Scientist: The surface this antibody Fv is to cover is a stretch of β-strands and neighboring loops on a DUF4399 domain-containing protein from Nitrospirota.

The target sequence is: MHVMGRIGFMGLGIALSGALAGAPVFAEDKSADKPPIEDGSKIMITSPKDGEEVDDSFELKYELTKGSQATHAHVYVDGQYQKGFSGELKGLSKGDHRITVKGATKDHDLVTAAHTITVEVE

The starting Fv is: VH: EVQLVESGGGLVQPGGSLRLSCAASGFSVYKYAMHWVRQAPGKGLEWVASIDLFVSLTYYADSVKGRFTISADTSKNTAYLQMNSLRAEDTAVYYCARDTGNYGSARGSHFDYWGQGTLVTVSS VL: DIQMTQSPSSLSASVGDRVTITCRASQDRRYSLAWYQQKPGKAPKLLIYSTDKLQSGVPSRFSGSRSGTDFTLTISSLQPEDFATYYCQQSSSNGTITTFGQGTKVEIK

Folding the sequences together gives this model.
Amino acid sequence: MHVMGRIGFMGLGIALSGALAGAPVFAEDKSADKPPIEDGSKIMITSPKDGEEVDDSFELKYELTKGSQATHAHVYVDGQYQKGFSGELKGLSKGDHRITVKGATKDHDLVTAAHTITVEVE
Amino acid sequence: EVQLVESGGGLVQPGGSLRLSCAASGFSVYKYAMHWVRQAPGKGLEWVASIDLFVSLTYYADSVKGRFTISADTSKNTAYLQMNSLRAEDTAVYYCARDTGNYGSARGSHFDYWGQGTLVTVSS
Amino acid sequence: DIQMTQSPSSLSASVGDRVTITCRASQDRRYSLAWYQQKPGKAPKLLIYSTDKLQSGVPSRFSGSRSGTDFTLTISSLQPEDFATYYCQQSSSNGTITTFGQGTKVEIK
Repeated sequence: MHVMGRIGFMGLGIALSGALAGAPVFAEDKSADKPPIEDGSKIMITSPKDGEEVDDSFELKYELTKGSQATHAHVYVDGQYQKGFSGELKGLSKGDHRITVKGATKDHDLVTAAHTITVEVE
Repeated sequence: EVQLVESGGGLVQPGGSLRLSCAASGFSVYKYAMHWVRQAPGKGLEWVASIDLFVSLTYYADSVKGRFTISADTSKNTAYLQMNSLRAEDTAVYYCARDTGNYGSARGSHFDYWGQGTLVTVSS
Repeated sequence: DIQMTQSPSSLSASVGDRVTITCRASQDRRYSLAWYQQKPGKAPKLLIYSTDKLQSGVPSRFSGSRSGTDFTLTISSLQPEDFATYYCQQSSSNGTITTFGQGTKVEIK
């Protein structure tokens, strides 16, 4: 099951979950090969809290304060990009998982803004 | 071919500062977490610090928190360890090492490539 | 911090012997554990990762296993080149801390 969309627009006005222009299978993997752009953005994961116990399915909420270039965010679980993220993470195995939210430009280049938490999945 | 080359070691007095460098080739320090591990003469390995630029996280051993700062520069593909308020017990060979995991993986953090080490001696 | 207690601190063995080294974790959690070999004057070399996976280029006489919080490195038939110090290394599943055992020096004879 593929989850559509991107979460990353909540810090400035009405944020849109966006599909990346490169929604093709591997475009976003290539963007992770480049040095990130310093653009003044900030990301804060607001739910869950770092260290929180969660179910294997839970909502992930974050705020992106856009700098000069970021338009949306990418979500990673244990380093794996969550293509089609739409607000909920599902199907995580029991144990600790790292959740990272990282800002991205319209061209899918990553910016330095990121926030990582750890959750314990029950 | 993956290579890690440490530099910047030397003799320094207690309370002094020193900056170590770890020049990496064959991979990007943005994609792989980087680690500093030290070994005092005749002693075992002690993890010191880690940086994962992809997820913007740094980690430190309790013995160095507040005194050491790990950083990395993707344009130079180099990791650094800034060591301040040095003490005699910081005397060691300092190795940099690459994590086998990439993109900030939290699982299976193992060090598959190591540099040759650089000696730091803290003595009056 | 998670602590690893490695034993023995040293051992003497003959070529051909089966050698067993143990690391005990201070907590029963999901850990990734690795084993390293270090010869004098050299950087450590990764032998085993993820508890029981053999690193490329490492002889099959090396193996790793786990029972609860006890992790074991086994050398099934000790060779002259296995004369070294061995370290276990664990990291938490969230990657925040990594800890080495104190080391085991394996001496021939």

Colleague: Numbering runs sequentially along each chain, so it may differ from standard antibody schemes. The structures and binding effects are all predictions, and they may be mistaken. The starting Fv has no reliably placed binding pose, and it is our working design until a variant beats it.

Scientist: What happens with VH Y30→I and VH L57→M together?

Colleague: The pair is predicted to weaken binding. CDR-H1 trades an aromatic ring and hydroxyl for a branched aliphatic group, while CDR-H2 gets a more flexible hydrophobic side chain. The pose is uncertain before and after, so contacts cannot tell us which swap matters.

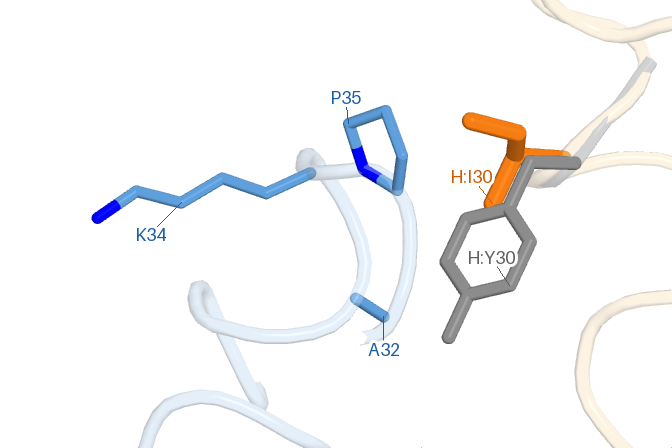
VH Y30→I near target A32, K34 and P35, with the old binder laid onto the new pose; in close-ups the old side chain is gray, the new one orange and target residues blue. These views use one predicted model apiece and draw its polar contacts as dashes; only those that persist from model to model count as bonds in the text.

Scientist: How about VH S56→G with VH L57→F?

Colleague: That variant is disfavored by the calculation. Glycine can loosen the CDR-H2 backbone, and phenylalanine adds rigid bulk beside it. Either could be costly, but neither version settles on the target clearly enough to say.

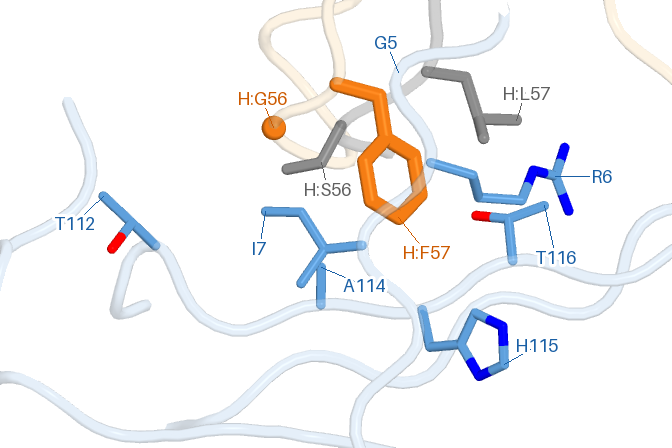
VH S56→G and L57→F, with target residues including T112, A114, H115 and T116.

Scientist: And VH R107→Y, in CDR-H3?

Colleague: Predicted binding stays about level. Replacing a positive charge with an aromatic ring leaves the placement as doubtful as before, and we keep the starting design.

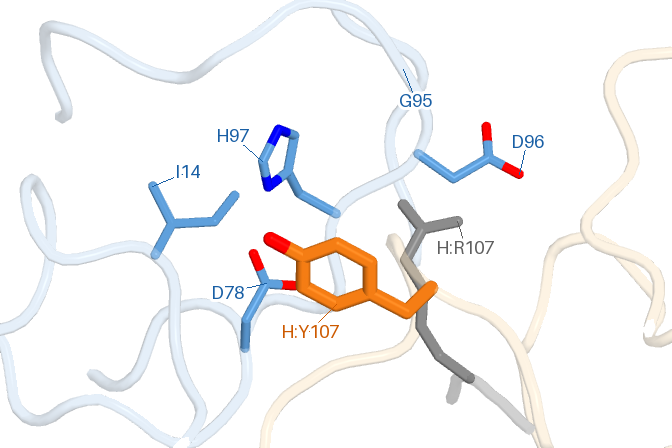
VH R107→Y, with target residues including D78, G95, D96 and H97.

Scientist: What does VH S105→K do in the same loop?

Colleague: Affinity is expected to change little. The serine has no dependable contact, whereas the lysine lies against target D78. Their opposite charges look compatible, but the modelled contact is only packing, with no salt bridge, and the swap is not kept.

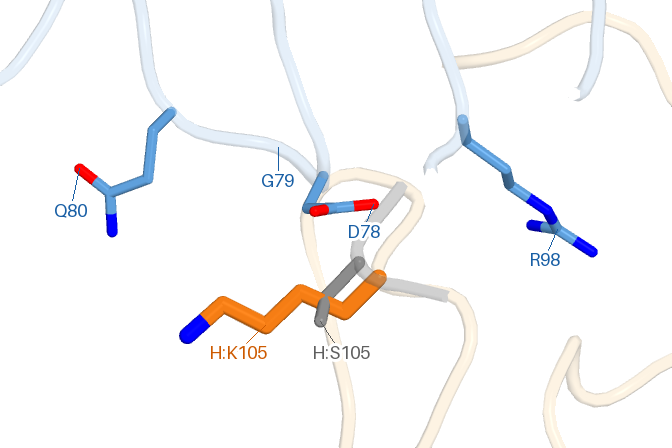
VH S105→K beside target D78, G79, Q80 and R98.

Scientist: Suppose VH Y30→I is paired with VL R29→K.

Colleague: This is expected to reduce affinity. The CDR-L1 swap preserves the positive charge, and no trustworthy contacts emerge at either position. Both variants with isoleucine at VH 30 lose ground, which casts suspicion on it without isolating it.

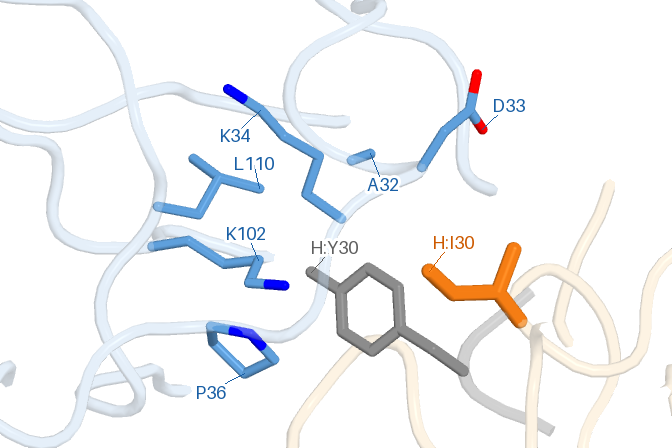
VH Y30→I, with target residues including D33, K34, P36 and K102.

Scientist: What about VH Y30→R alone?

Colleague: It is predicted to impair binding, and here a single swap is responsible. With the pose still unresolved I can only infer a reason: a broad aromatic ring may suit this position better than a flexible, charged chain.

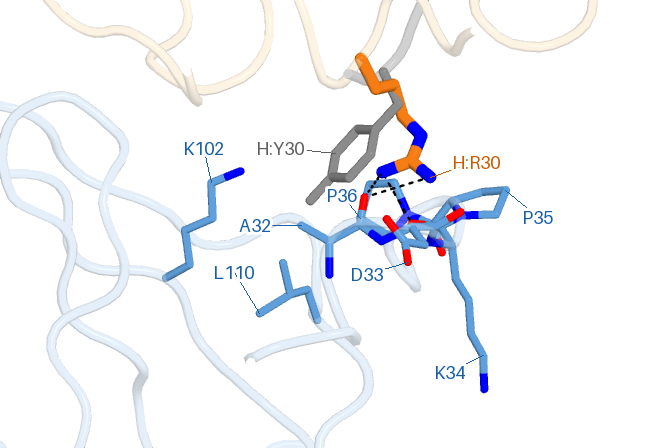
VH Y30→R, with target residues including K34, P35, P36 and K102.

Scientist: How do VH K31→R and VH V55→L fare?

Colleague: The calculation has no real preference between this variant and the working design. Both swaps are conservative, keeping a positive charge in CDR-H1 and slightly enlarging a hydrophobic group in CDR-H2. The Fv still finds no definite placement.

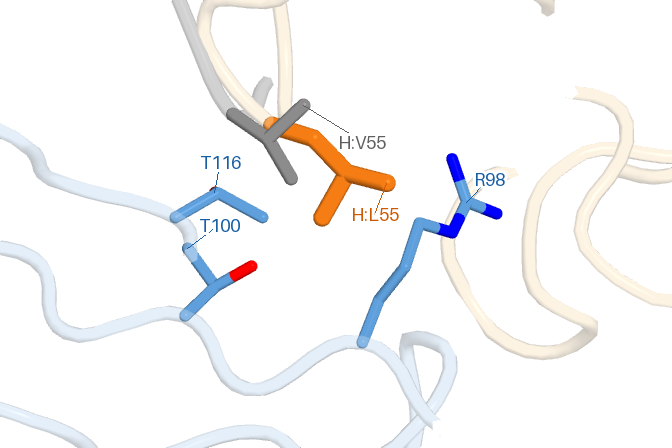
VH V55→L near target R98, T100 and T116.

Scientist: And VH R107→T with VL R29→M?

Colleague: Together they leave predicted binding essentially unchanged. Two positive charges go, and the pose remains uncertain. Neither arginine seems essential in this background, although offsetting effects are possible.

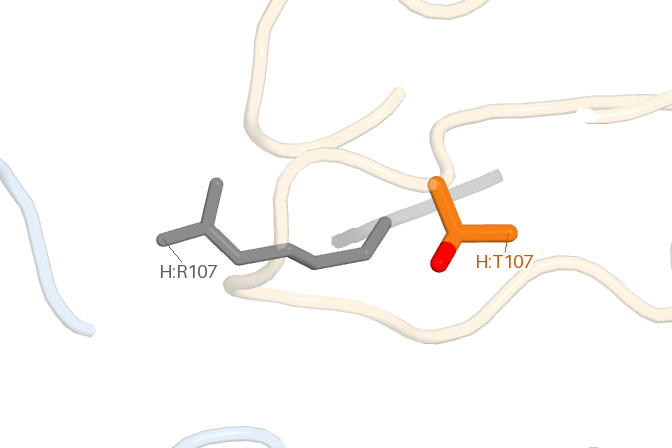
VH R107→T, with the old binder laid onto the new pose and no target residue close enough to draw.

Scientist: What comes of VH Y30→V plus VL N94→Q?

Colleague: They are predicted to diminish binding. The CDR-L3 swap lengthens an amide side chain, while valine removes the ring at VH 30. There are no reliable contacts to compare, but every variant so far lacking that ring does worse.

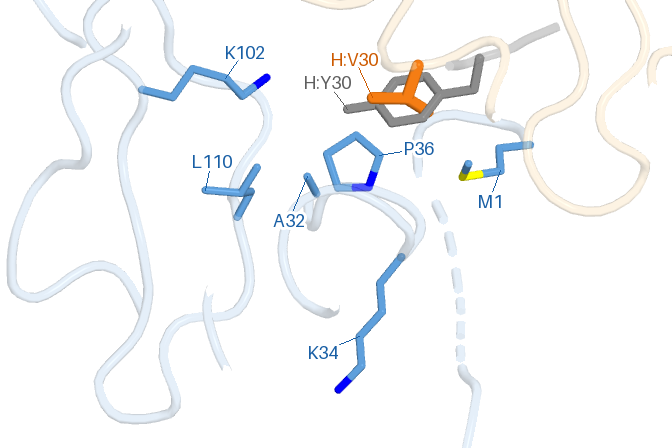
VH Y30→V, with target residues including K34, P36, K102 and L110.

Scientist: What about VH S105→Y?

Colleague: No appreciable shift in affinity is expected. The larger side chain does not settle the pose. Neither lysine nor tyrosine improves on serine here, so the starting sequence remains the working design.

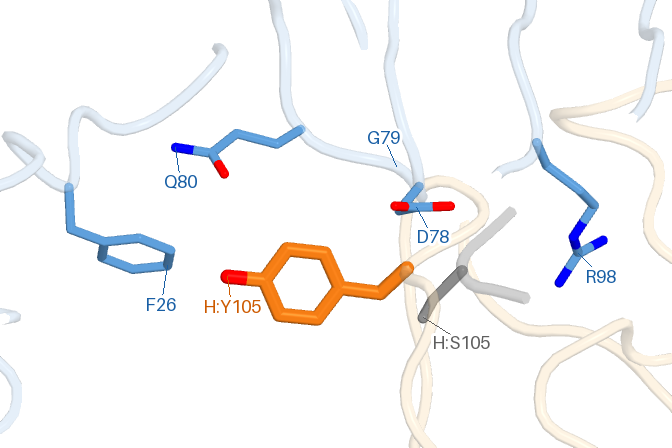
VH S105→Y, with target residues including D78, G79, Q80 and R98.

Scientist: Take VH V55→A together with VH A106→I.

Colleague: This variant is predicted to strengthen binding greatly, and it becomes the working design. Neither position had a dependable contact before. Now the backbone of VH A55 hydrogen-bonds to target T116, and VH I106 rests against target D96, H97 and R98.

A backbone bond needs no particular side chain, so alanine may help by letting CDR-H2 come closer to the strand, which the earlier leucine would not do. Isoleucine offers more nonpolar surface, plausibly useful because even charged residues such as arginine have hydrocarbon stems. The swaps arrive together, so neither can take sole credit.

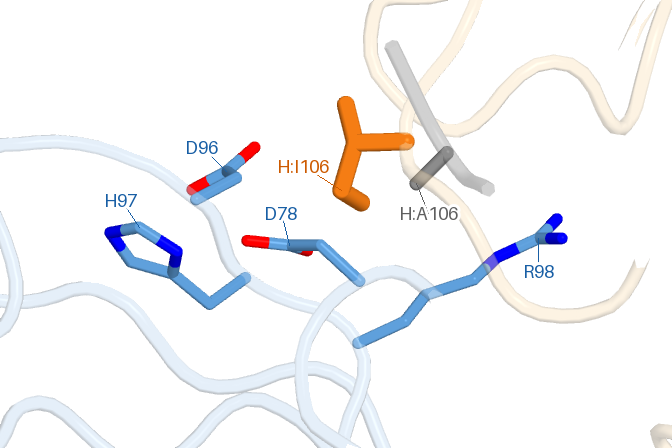
VH A106→I beside target D78, D96, H97 and R98.

Scientist: On that background, what do VH Y30→W and VL S32→Y do?

Colleague: They are expected to enhance affinity, and both go into the working design. VH Y30 packs against target P36 and hydrogen-bonds to target K102. Tryptophan gives up that bond but spreads along the target loop, over A32, D33, K34, P35 and P36. Aromatic rings often sit well on prolines, which could also explain the earlier setbacks with isoleucine, valine and arginine.

VL 32 makes no lasting target contact as serine or tyrosine, and the backbone hydrogen bond from VL N94 to target R98 disappears. Broader packing by tryptophan is the likelier source of the gain, but it is not tested alone.

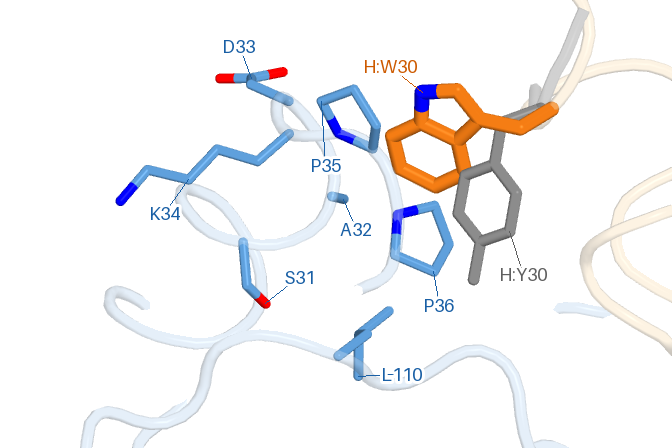
VH Y30→W, with target residues including A32, D33, K34, P35 and P36.

Scientist: What is the effect of VL N94→G?

Colleague: It is roughly neutral in the calculation. The asparagine only grazes target D96 and T118, and glycine keeps just a faint touch on D96. Little seems to depend on that side chain, and the working design retains asparagine.

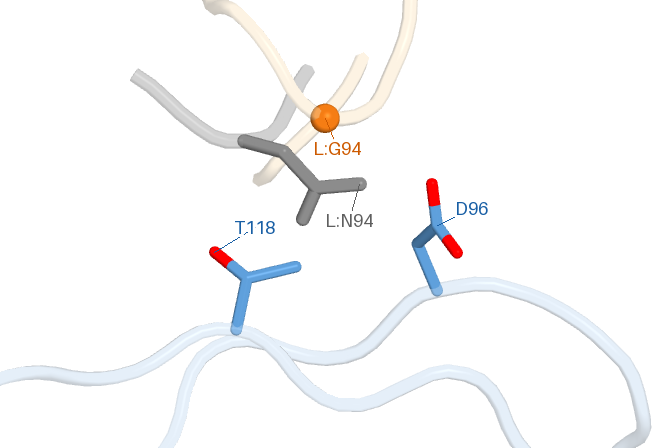
VL N94→G near target D96 and T118.

Scientist: And VL I97→T, also in CDR-L3?

Colleague: It is predicted to improve binding, so it is carried forward. Neither isoleucine nor the smaller, more polar threonine makes steady contact with the target. New packing appears elsewhere, between VH F54 and target T100 and between VH S105 and target D78. The swap may subtly adjust how the loops sit, but its own contacts do not explain the gain.

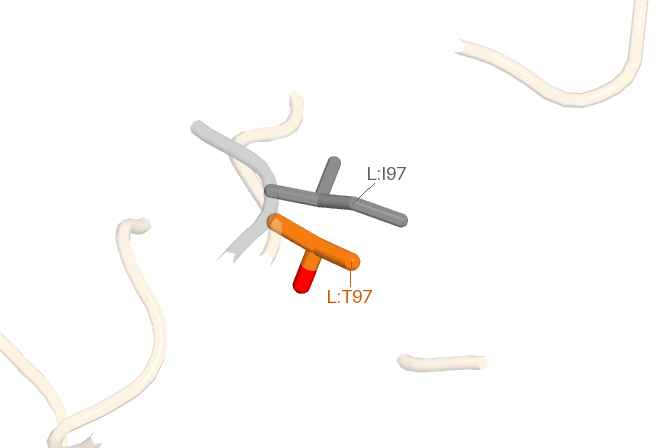
VL I97→T, with no target residue close enough to draw.

Scientist: Where does that leave the design?

Colleague: The best design carries VH Y30→W, V55→A and A106→I, with VL S32→Y and I97→T. It is very strongly favored over the start by the calculation, and its interface is now modelled with confidence.

Its sequence is: VH: EVQLVESGGGLVQPGGSLRLSCAASGFSVWKYAMHWVRQAPGKGLEWVASIDLFASLTYYADSVKGRFTISADTSKNTAYLQMNSLRAEDTAVYYCARDTGNYGSIRGSHFDYWGQGTLVTVSS VL: DIQMTQSPSSLSASVGDRVTITCRASQDRRYYLAWYQQKPGKAPKLLIYSTDKLQSGVPSRFSGSRSGTDFTLTISSLQPEDFATYYCQQSSSNGTTTTFGQGTKVEIK

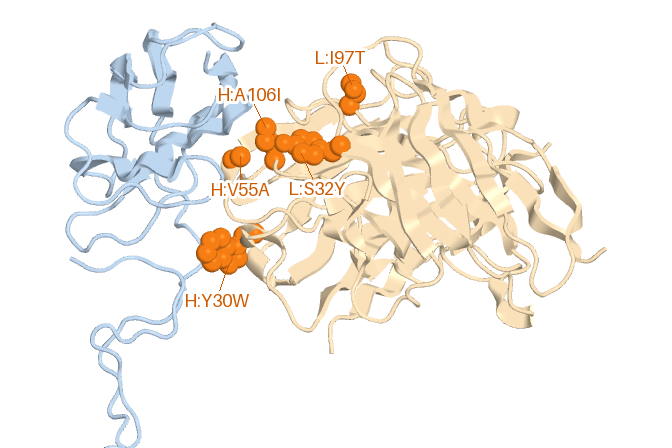
The whole final complex, with the target pale blue, the binder pale orange and side chains that differ from the start as orange spheres.

Scientist: So what does this target want from a binder?

Colleague: The predictions favor a close fit around target R98. VH D52 supplies a negative charge for a salt bridge to it, VH G104 a backbone hydrogen bond, and VH L57 and I106 nonpolar packing. Nearby, the aromatic VH F54 lies against target Y76, T100, K102 and L110, with a backbone hydrogen bond to K102. Small side chains sit by the adjacent strand, VH A55 at target T116 and VH S56 at target A114. VH D52, F54 and G104 are never varied, so their importance is inferred from contacts alone.

The target loop from K34 to P36 appears to want a large aromatic at VH 30, with framework VH T74 also touching P35. Around the rim, VH Y103 and S105 meet target G79 and D78, while VL S93 and the backbone of VL N94 hydrogen-bond to target D96.

The predictions argue against arginine or a branched aliphatic residue at VH 30, and against combining glycine at VH 56 with phenylalanine at VH 57. Extra bulk at VH 105 earns nothing in the starting background. They favor keeping the ring at VH 30, pairing a small VH 55 with a larger hydrophobic VH 106, and using threonine rather than isoleucine at VL 97.